# Side-chain replacements in a nanobody against a DUF721 domain-containing protein

The starting design is a 115-residue nanobody (VHH), modelled with its CDR2 lying along a strand of the target, a DUF721 domain-containing protein.

Target sequence: MKNIREILSSRRVFGGIKIENLMILDCVWKKEMKDFSSYCDVHSIEGRILFVKVASSVIRNEMYIKKDEIIKRINKHFNYNFIKDIKFI

Starting design: EVQLVESGGGLVQAGESLRLSCAASGSTSNILLMGWYRQPPGKQREGVAAINSGGLILYAESVKGRFAISKANAKNTVYLQMNSLRPEDTAVYYCKVDLESDDYWGQGTQVTVSS

Modelled complex:
């Protein structure tokens, strides 16, 4: 039986997002985005929007074209719609 | 072991700003997440802002656009810049650090916002 006490007492949440997901997201990003990892970094998450710093306009355009694919690949690791959108900054 | 030293709290008027600091010392190389929680009078403690080892930031909805978290990696110090303060921001603010299976809390610093 999934214990209700673990669900209620061990929940670590900021703004509807589990803290554990924050701790894991850098690893998920590096795993899924290894081809771009030297050119961009995850900056912040606000209201399920992921803000990503990008050092190159060429790479930014390539990631923008692939944005929907990137979102799906990240969300697959979390088994729910964790990220709704990505903004490049 | 990790020790946390909080500073920067106090009494201010609505609309003013405060900056909280939390310096971590001890076995700090394994800190995965640093953050701020607050406990308003008569309420449960709630998360305010957090920043992970890679610099990813999250805010509580109630403080978005007003508070900014940042860190100085060389000093293992996290900051909370609190702007446009409101009476409902009145709380004891706690620094917290998370490692993989352990966490550590500061002793808390009082922030009081009067109208």
């Amino acid at each position: 039986m999934k214990n209700i006490r673990e669900i209620l007492s061990s929940r670590r949440v900021f703004g509807g997002i589990k803290i554990e997901n924050l701790m894991i997201l850098d690893c998920v990003w590096k795993k899924e985005m290894k081809d771009f990892s030297s050119y961009c970094d995850v900056h912040s998450i606000e209201g399920r929007i992921l803000f990503v710093k990008v050092a190159s306009s060429v790479i930014r355009n390539e990631m923008y074209i692939k944005k929907d694919e990137i979102i799906k690949r990240i969300n697959k690791h979390f088994n729910y719609n964790f990220i709704k959108d990505i903004k490049f900054i | 072991e990790v020790q946390l030293v909080e500073s920067g709290g106090g009494l201010v008027q609505a609309g003013e700003s405060l900056r909280l600091s939390c310096a971590a010392s001890g076995s700090t190389s394994n800190i995965l997440l640093m953050g701020w929680y607050r406990q308003p009078p008569g309420k449960q403690r709630e998360g305010v802002a957090a920043i992970n080892s890679g610099g990813l930031i999250l805010y509580a909805e109630s403080v978005k656009g007003r508070f900014a978290i940042s860190k100085a990696n060389a000093k293992n110090t996290v900051y909370l810049q609190m702007n446009s303060l409101r009476p409902e921001d009145t709380a004891v603010y706690y620094c917290k650090v998370d490692l993989e299976s352990d966490d550590y809390w500061g002793q808390g610093t009082q922030v009081t916002v009067s109208s």

Nothing here is measured: the structures are predicted, and each effect reflects how the prediction rates the interface. Numbering is sequential along each chain and follows no antibody scheme.

In the binder's CDR2, Ile57 forms backbone hydrogen bonds with target His43 and Ile45, flanked by Leu56 and Leu58 on largely nonpolar surface. Binder Asn52 hydrogen-bonds to target Asp26 and the backbone of target Leu22. The target's Phe14 lies against binder Tyr37, Ala50 and Leu58. In CDR1, Leu32 and Leu33 meet target Met23 and Ile19, respectively. Framework Lys64 rests against target Glu46, and Asp98 in CDR3 forms a salt bridge with target Arg12.

## Round 1: valine in place of Leu33

With valine in place of Leu33 in CDR1, predicted affinity decreases. Leucine rests against target Ile19, whereas the valine variant cannot be placed reliably on the target. The shorter side chain may fail to reach this nonpolar surface. The starting sequence remains the working design.

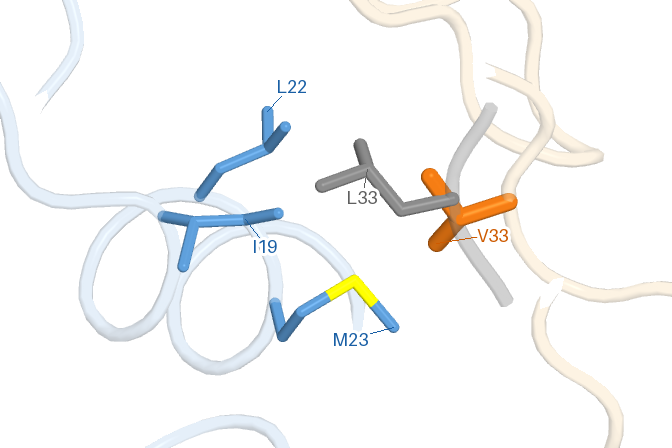
Valine (orange) in place of binder Leu33 (gray), with target Ile19, Leu22 and Met23 in blue. In every panel, a dashed line is a polar contact in that particular model; the discussion ignores those that don't recur across predictions.

## Round 2: methionine in place of Ile57

Methionine in place of Ile57 in CDR2 is predicted to be beneficial. The backbone hydrogen bonds with target His43 and Ile45 persist, while the side chain's contact shifts from target Ser44 to His43. Nearby, binder Leu58 loses contact with target Ile17. Flexible, unbranched methionine may settle more easily against the histidine ring. Met57 enters the working design.

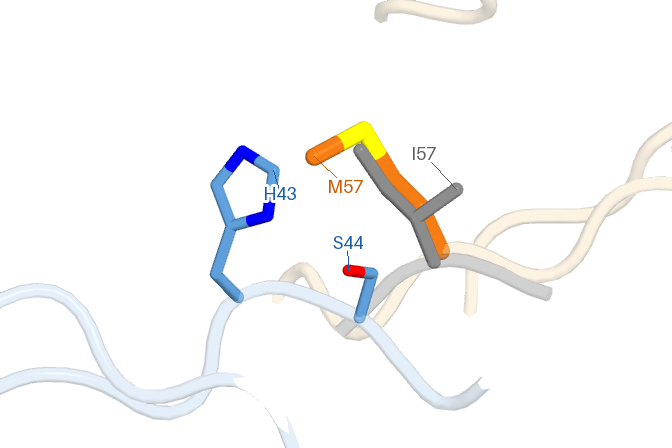
Methionine in place of binder Ile57, beside target His43 and Ser44.

## Round 3: tyrosine in place of Leu56

Tyrosine in place of Leu56 in CDR2 ranks far lower. Leucine sits among target Leu22, Val42, Ser44 and Ile45, and no dependable binding arrangement emerges with tyrosine. One possible cost is bringing a hydroxyl into mostly nonpolar surroundings without a hydrogen-bond partner. The working design keeps Leu56.

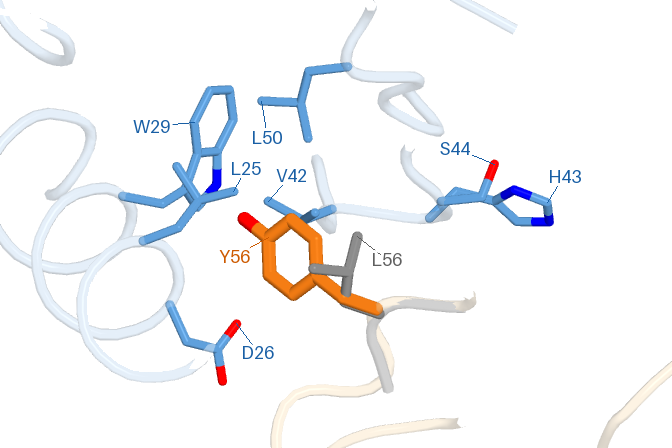
Tyrosine in place of binder Leu56, overlaid on the earlier design's pose, with target residues including Leu25, Trp29, Val42 and Ser44.

## Round 4: isoleucine in place of Leu32

Isoleucine in place of Leu32 in CDR1 is predicted to be neutral. Both isomers lie against Met23 on a target helix, so moving the branch point seems to preserve an equivalent hydrophobic contact. The replacement is not carried forward.

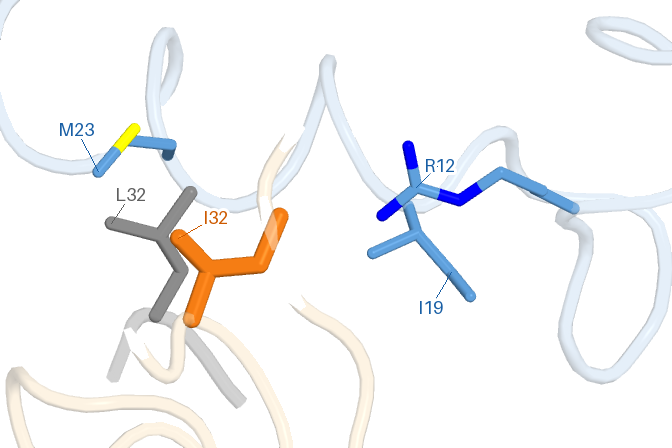
Isoleucine in place of binder Leu32, shown with target Arg12, Ile19 and Met23.

## Round 5: phenylalanine in place of Leu33

Predicted affinity decreases sharply with phenylalanine in place of Leu33. The CDR1 leucine contacts target Ile19, but the variant's position on the target is uncertain. Since the smaller valine also ranks lower, this site may need leucine's particular length and shape, with little room for a rigid ring. Leu33 stays.

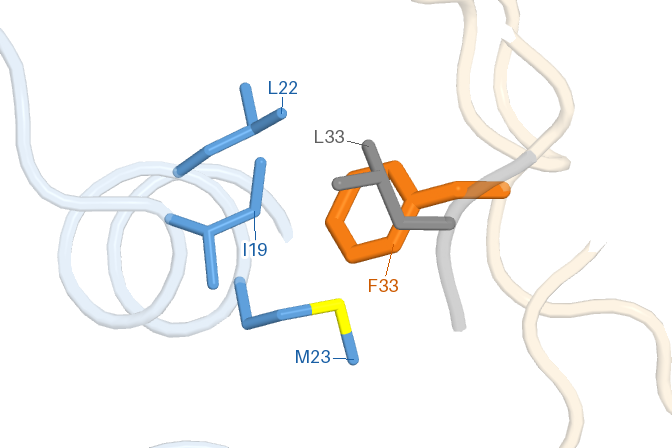
Phenylalanine in place of binder Leu33, near target Ile19, Leu22 and Met23.

## Round 6: arginine in place of Ala50

Arginine in place of Ala50 in CDR2 is computed to be strongly unfavorable. The alanine methyl group meets target Phe14, and the arginine variant yields no trustworthy complex. A long, charged side chain probably crowds the nonpolar space that receives the target's ring. Alanine is retained.

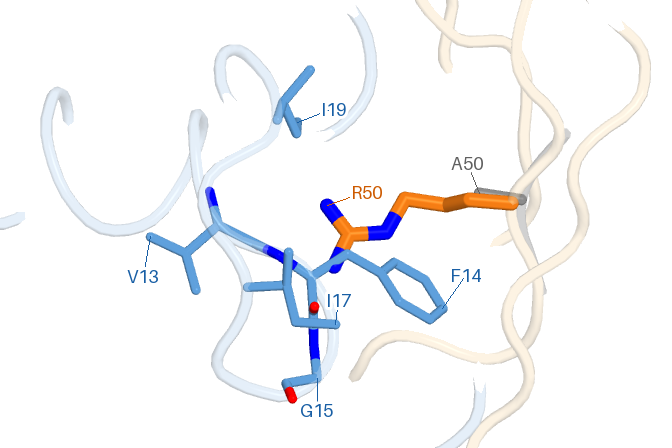
Arginine in place of binder Ala50, superimposed on the earlier design's pose, with target Val13, Phe14, Gly15, Ile17 and Ile19.

## Round 7: glutamine in place of Leu58

Glutamine in place of Leu58 in CDR2 is predicted to be highly deleterious. Leucine touches target Phe14, Leu22 and Ile45, spanning a loop, a helix and a strand. With glutamine, the binder has no well-defined placement. The two side chains are similar in size, so the likely problem is a polar amide in a hydrophobic cluster. Leu58 remains.

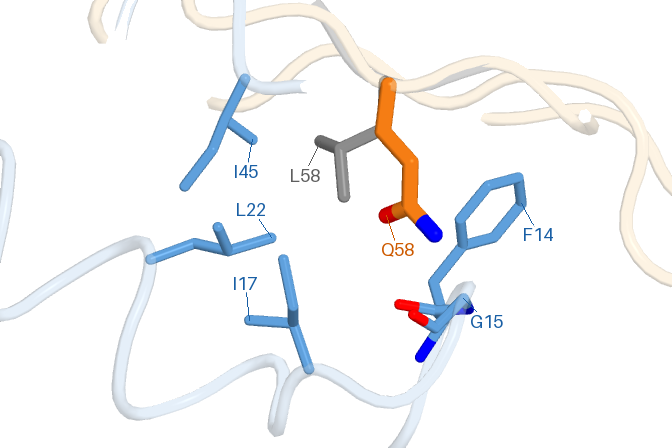
Glutamine in place of binder Leu58, laid over the earlier design's pose, with target Phe14, Gly15, Ile17, Leu22 and Ile45.

## Round 8: leucine in place of Met57

Leucine in place of Met57 leaves predicted affinity about the same. This CDR2 residue keeps its backbone hydrogen bonds with target His43 and Ile45, while its side chain trades target His43 for Ser44. Side-chain contact with the histidine is therefore unlikely to explain methionine's advantage over isoleucine by itself. It may matter more that neither leucine nor methionine branches next to the backbone. Met57 is kept.

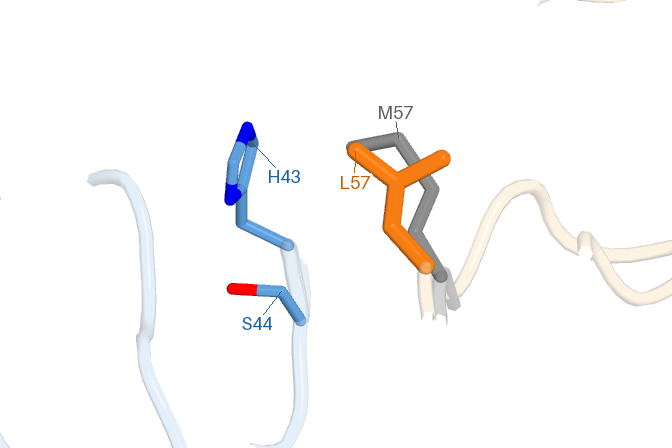
Leucine in place of binder Met57, alongside target His43 and Ser44.

## Round 9: valine in place of Leu32

Valine in place of Leu32 ranks about level with the working design. The smaller CDR1 side chain still reaches target Met23, although binder Leu56 loses its contact with target Leu22. Position 32 appears to tolerate several aliphatic shapes. The working design is unchanged.

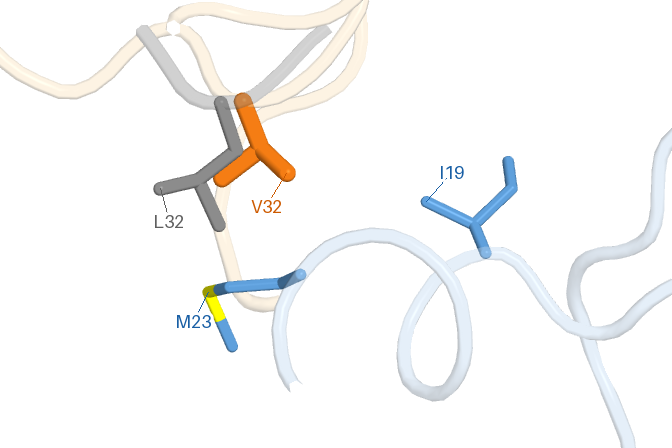
Valine in place of binder Leu32, with target Ile19 and Met23.

## Round 10: valine in place of Lys96

With valine in place of Lys96, at the base of CDR3, predicted affinity decreases greatly. The lysine has no consistent contact with the target, and the variant cannot be positioned with confidence, so contacts do not explain the result. An indirect role in shaping CDR3 is possible. Lys96 stays.

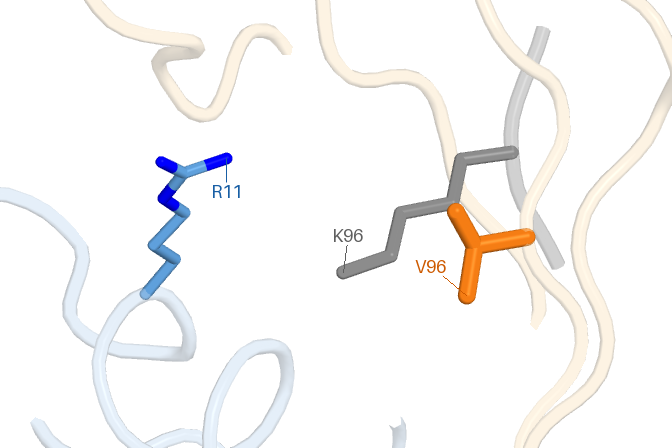
Valine in place of binder Lys96, shown with target Arg11.

## Round 11: glycine in place of Ser101

Glycine in place of Ser101 in CDR3 is computed to be very unfavorable. Serine only grazes target Arg12, which seems too little to explain why the variant lacks a reliable bound structure. Glycine allows more backbone conformations and might loosen the loop facing that arginine. The serine is retained.

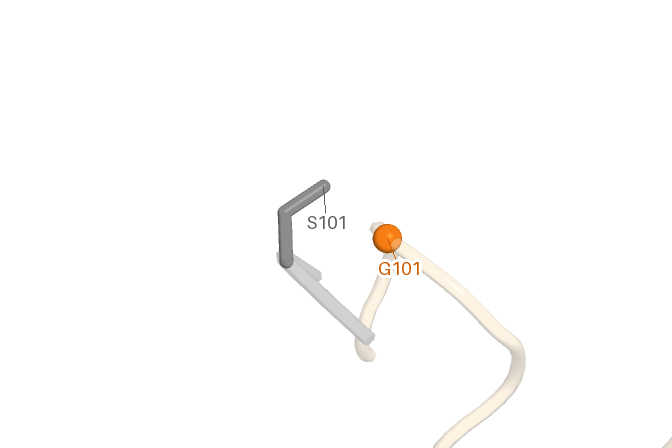
Glycine in place of binder Ser101, with no target residue near enough to be drawn.

## Round 12: serine in place of Asn52

Predicted affinity increases with serine in place of Asn52 in CDR2. In the working design, the asparagine now only brushes target Leu22 and Asp26, its hydrogen-bond partners at the start. Serine forms a hydrogen bond to Asp26, and neighboring binder Ser53 gains one as well. The shorter side chain plausibly lets the loop gather its donors around the carboxylate. Ser52 joins Met57 in the working design.

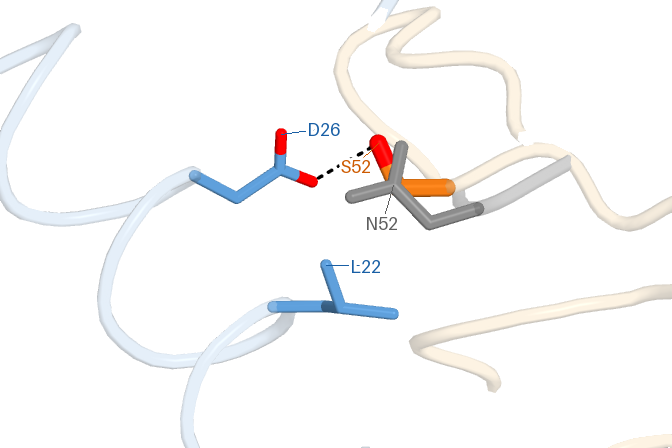
Serine in place of binder Asn52, next to target Leu22 and Asp26.

## Round 13: isoleucine in place of Leu32

Isoleucine in place of Leu32, now in a design carrying Ser52, ranks higher. Either CDR1 side chain contacts target Met23, so the contacts offer no explanation. The same replacement is neutral in round 4. Ser52 may subtly change how the binder sits, though variation between predictions could also contribute. Ile32 is carried forward.

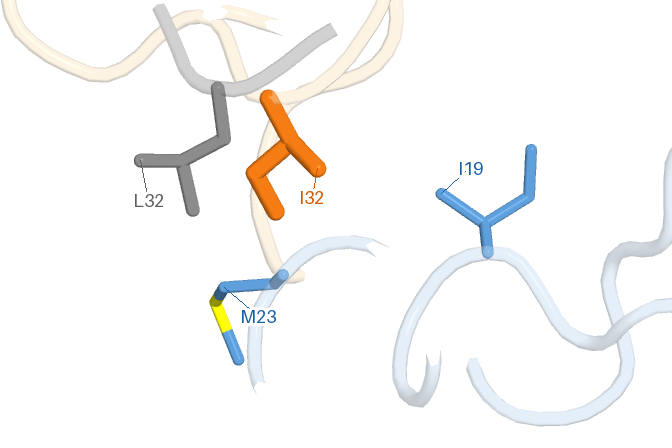
Isoleucine in place of binder Leu32, beside target Ile19 and Met23.

## Round 14: tryptophan in place of Leu56

Tryptophan in place of Leu56 in CDR2 is computed to be favorable. It keeps leucine's contacts with target Val42, Ser44 and Ile45, and also reaches the target's helical Leu25 and Trp29 and its strand residues Leu50 and Val52. Elsewhere, binder Ile32 gains contact with target Ile19.

The broad indole appears to fill a hydrophobic pocket between helix and strands. Bulk alone is thus an unlikely reason for the tyrosine result, although that round uses a different working design. Trp56 is adopted.

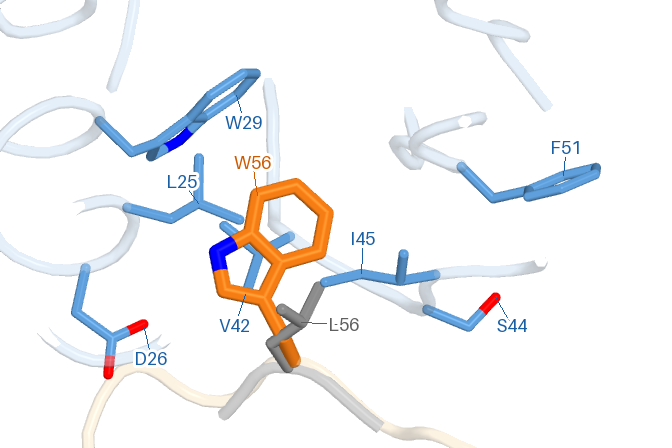
Tryptophan in place of binder Leu56, among target residues including Leu25, Trp29, Val42, Ser44 and Ile45.

## Round 15: tyrosine in place of Asp102

Tyrosine in place of Asp102 in CDR3 is predicted to be neutral. The aspartate residue has a backbone hydrogen bond with target Arg12, whereas tyrosine makes only glancing contact with target Arg5 and Arg12. Neither that bond nor the negative charge seems essential, perhaps because other CDR3 residues also hold Arg12. Asp102 remains.

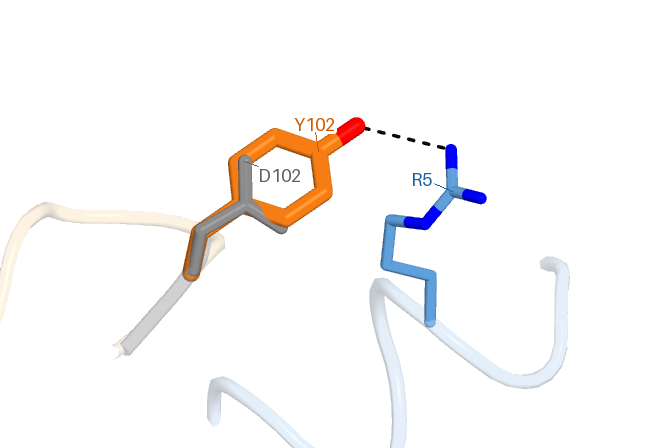
Tyrosine in place of binder Asp102, with target Arg5.

## Round 16: asparagine in place of Met57

Asparagine in place of Met57 in CDR2 ranks lower. It preserves the backbone pairing with target His43 and Ile45 and, like methionine at this stage, lies against target His43 and Ser44. It even adds a hydrogen bond to the His43 backbone, so no lost contact accounts for the decrease. The new bond may not repay the cost of stripping water from the amide. The working design keeps Met57.

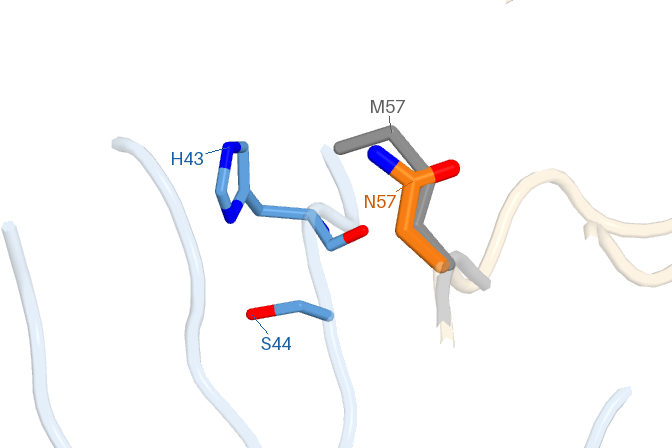
Asparagine in place of binder Met57, near target His43 and Ser44.

## The design with Ile32, Ser52, Trp56 and Met57

The best design overall carries isoleucine in place of Leu32, serine in place of Asn52, tryptophan in place of Leu56 and methionine in place of Ile57. It ranks far higher than the starting design, and its interface is predicted with confidence.

Final design: EVQLVESGGGLVQAGESLRLSCAASGSTSNIILMGWYRQPPGKQREGVAAISSGGWMLYAESVKGRFAISKANAKNTVYLQMNSLRPEDTAVYYCKVDLESDDYWGQGTQVTVSS

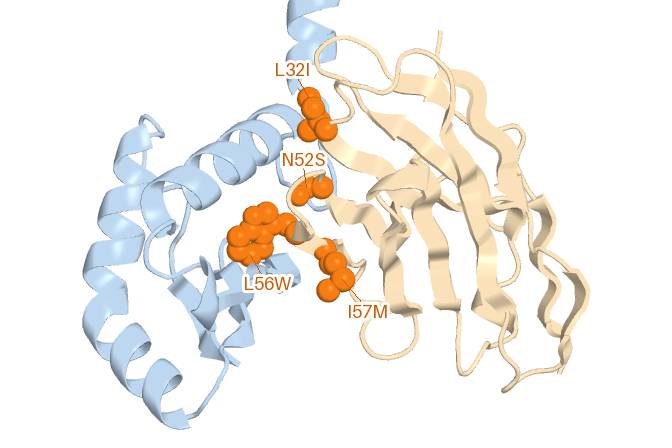
The whole final complex, with the target pale blue, the binder pale orange and the side chains that differ from the start as orange spheres.

## What the predictions favor against this target

The predictions favor an interface centered on CDR2. Binder position 57 pairs through its backbone with target His43 and Ile45, and does better with methionine or leucine than with isoleucine or asparagine. Tryptophan at 56 suits the pocket lined by target Leu25, Trp29 and Val42. Leucine at 58 and a small alanine at 50 join binder Tyr37 around target Phe14. A short hydrogen-bond donor is preferred at 52, where serine engages target Asp26 together with binder Ser53 and Gly54.

In CDR1, aliphatic side chains are favored: isoleucine at 32 against target Ile19 and Met23, and leucine at 33, which ends up against target Leu22. CDR3 holds target Arg12 through the Asp98 salt bridge and backbone hydrogen bonds involving Leu99, Glu100 and Asp102, while framework Lys64 forms a salt bridge with target Glu46. Neither salt bridge is tested by a replacement.

On the binder, the predictions disfavor arginine at 50 and glutamine at 58, which bring charge or polarity toward target Phe14, as well as tyrosine at 56 and valine or phenylalanine at 33. They also favor keeping Lys96 and Ser101: both have little direct contact with the target, yet the replacement tried at each greatly decreases predicted affinity.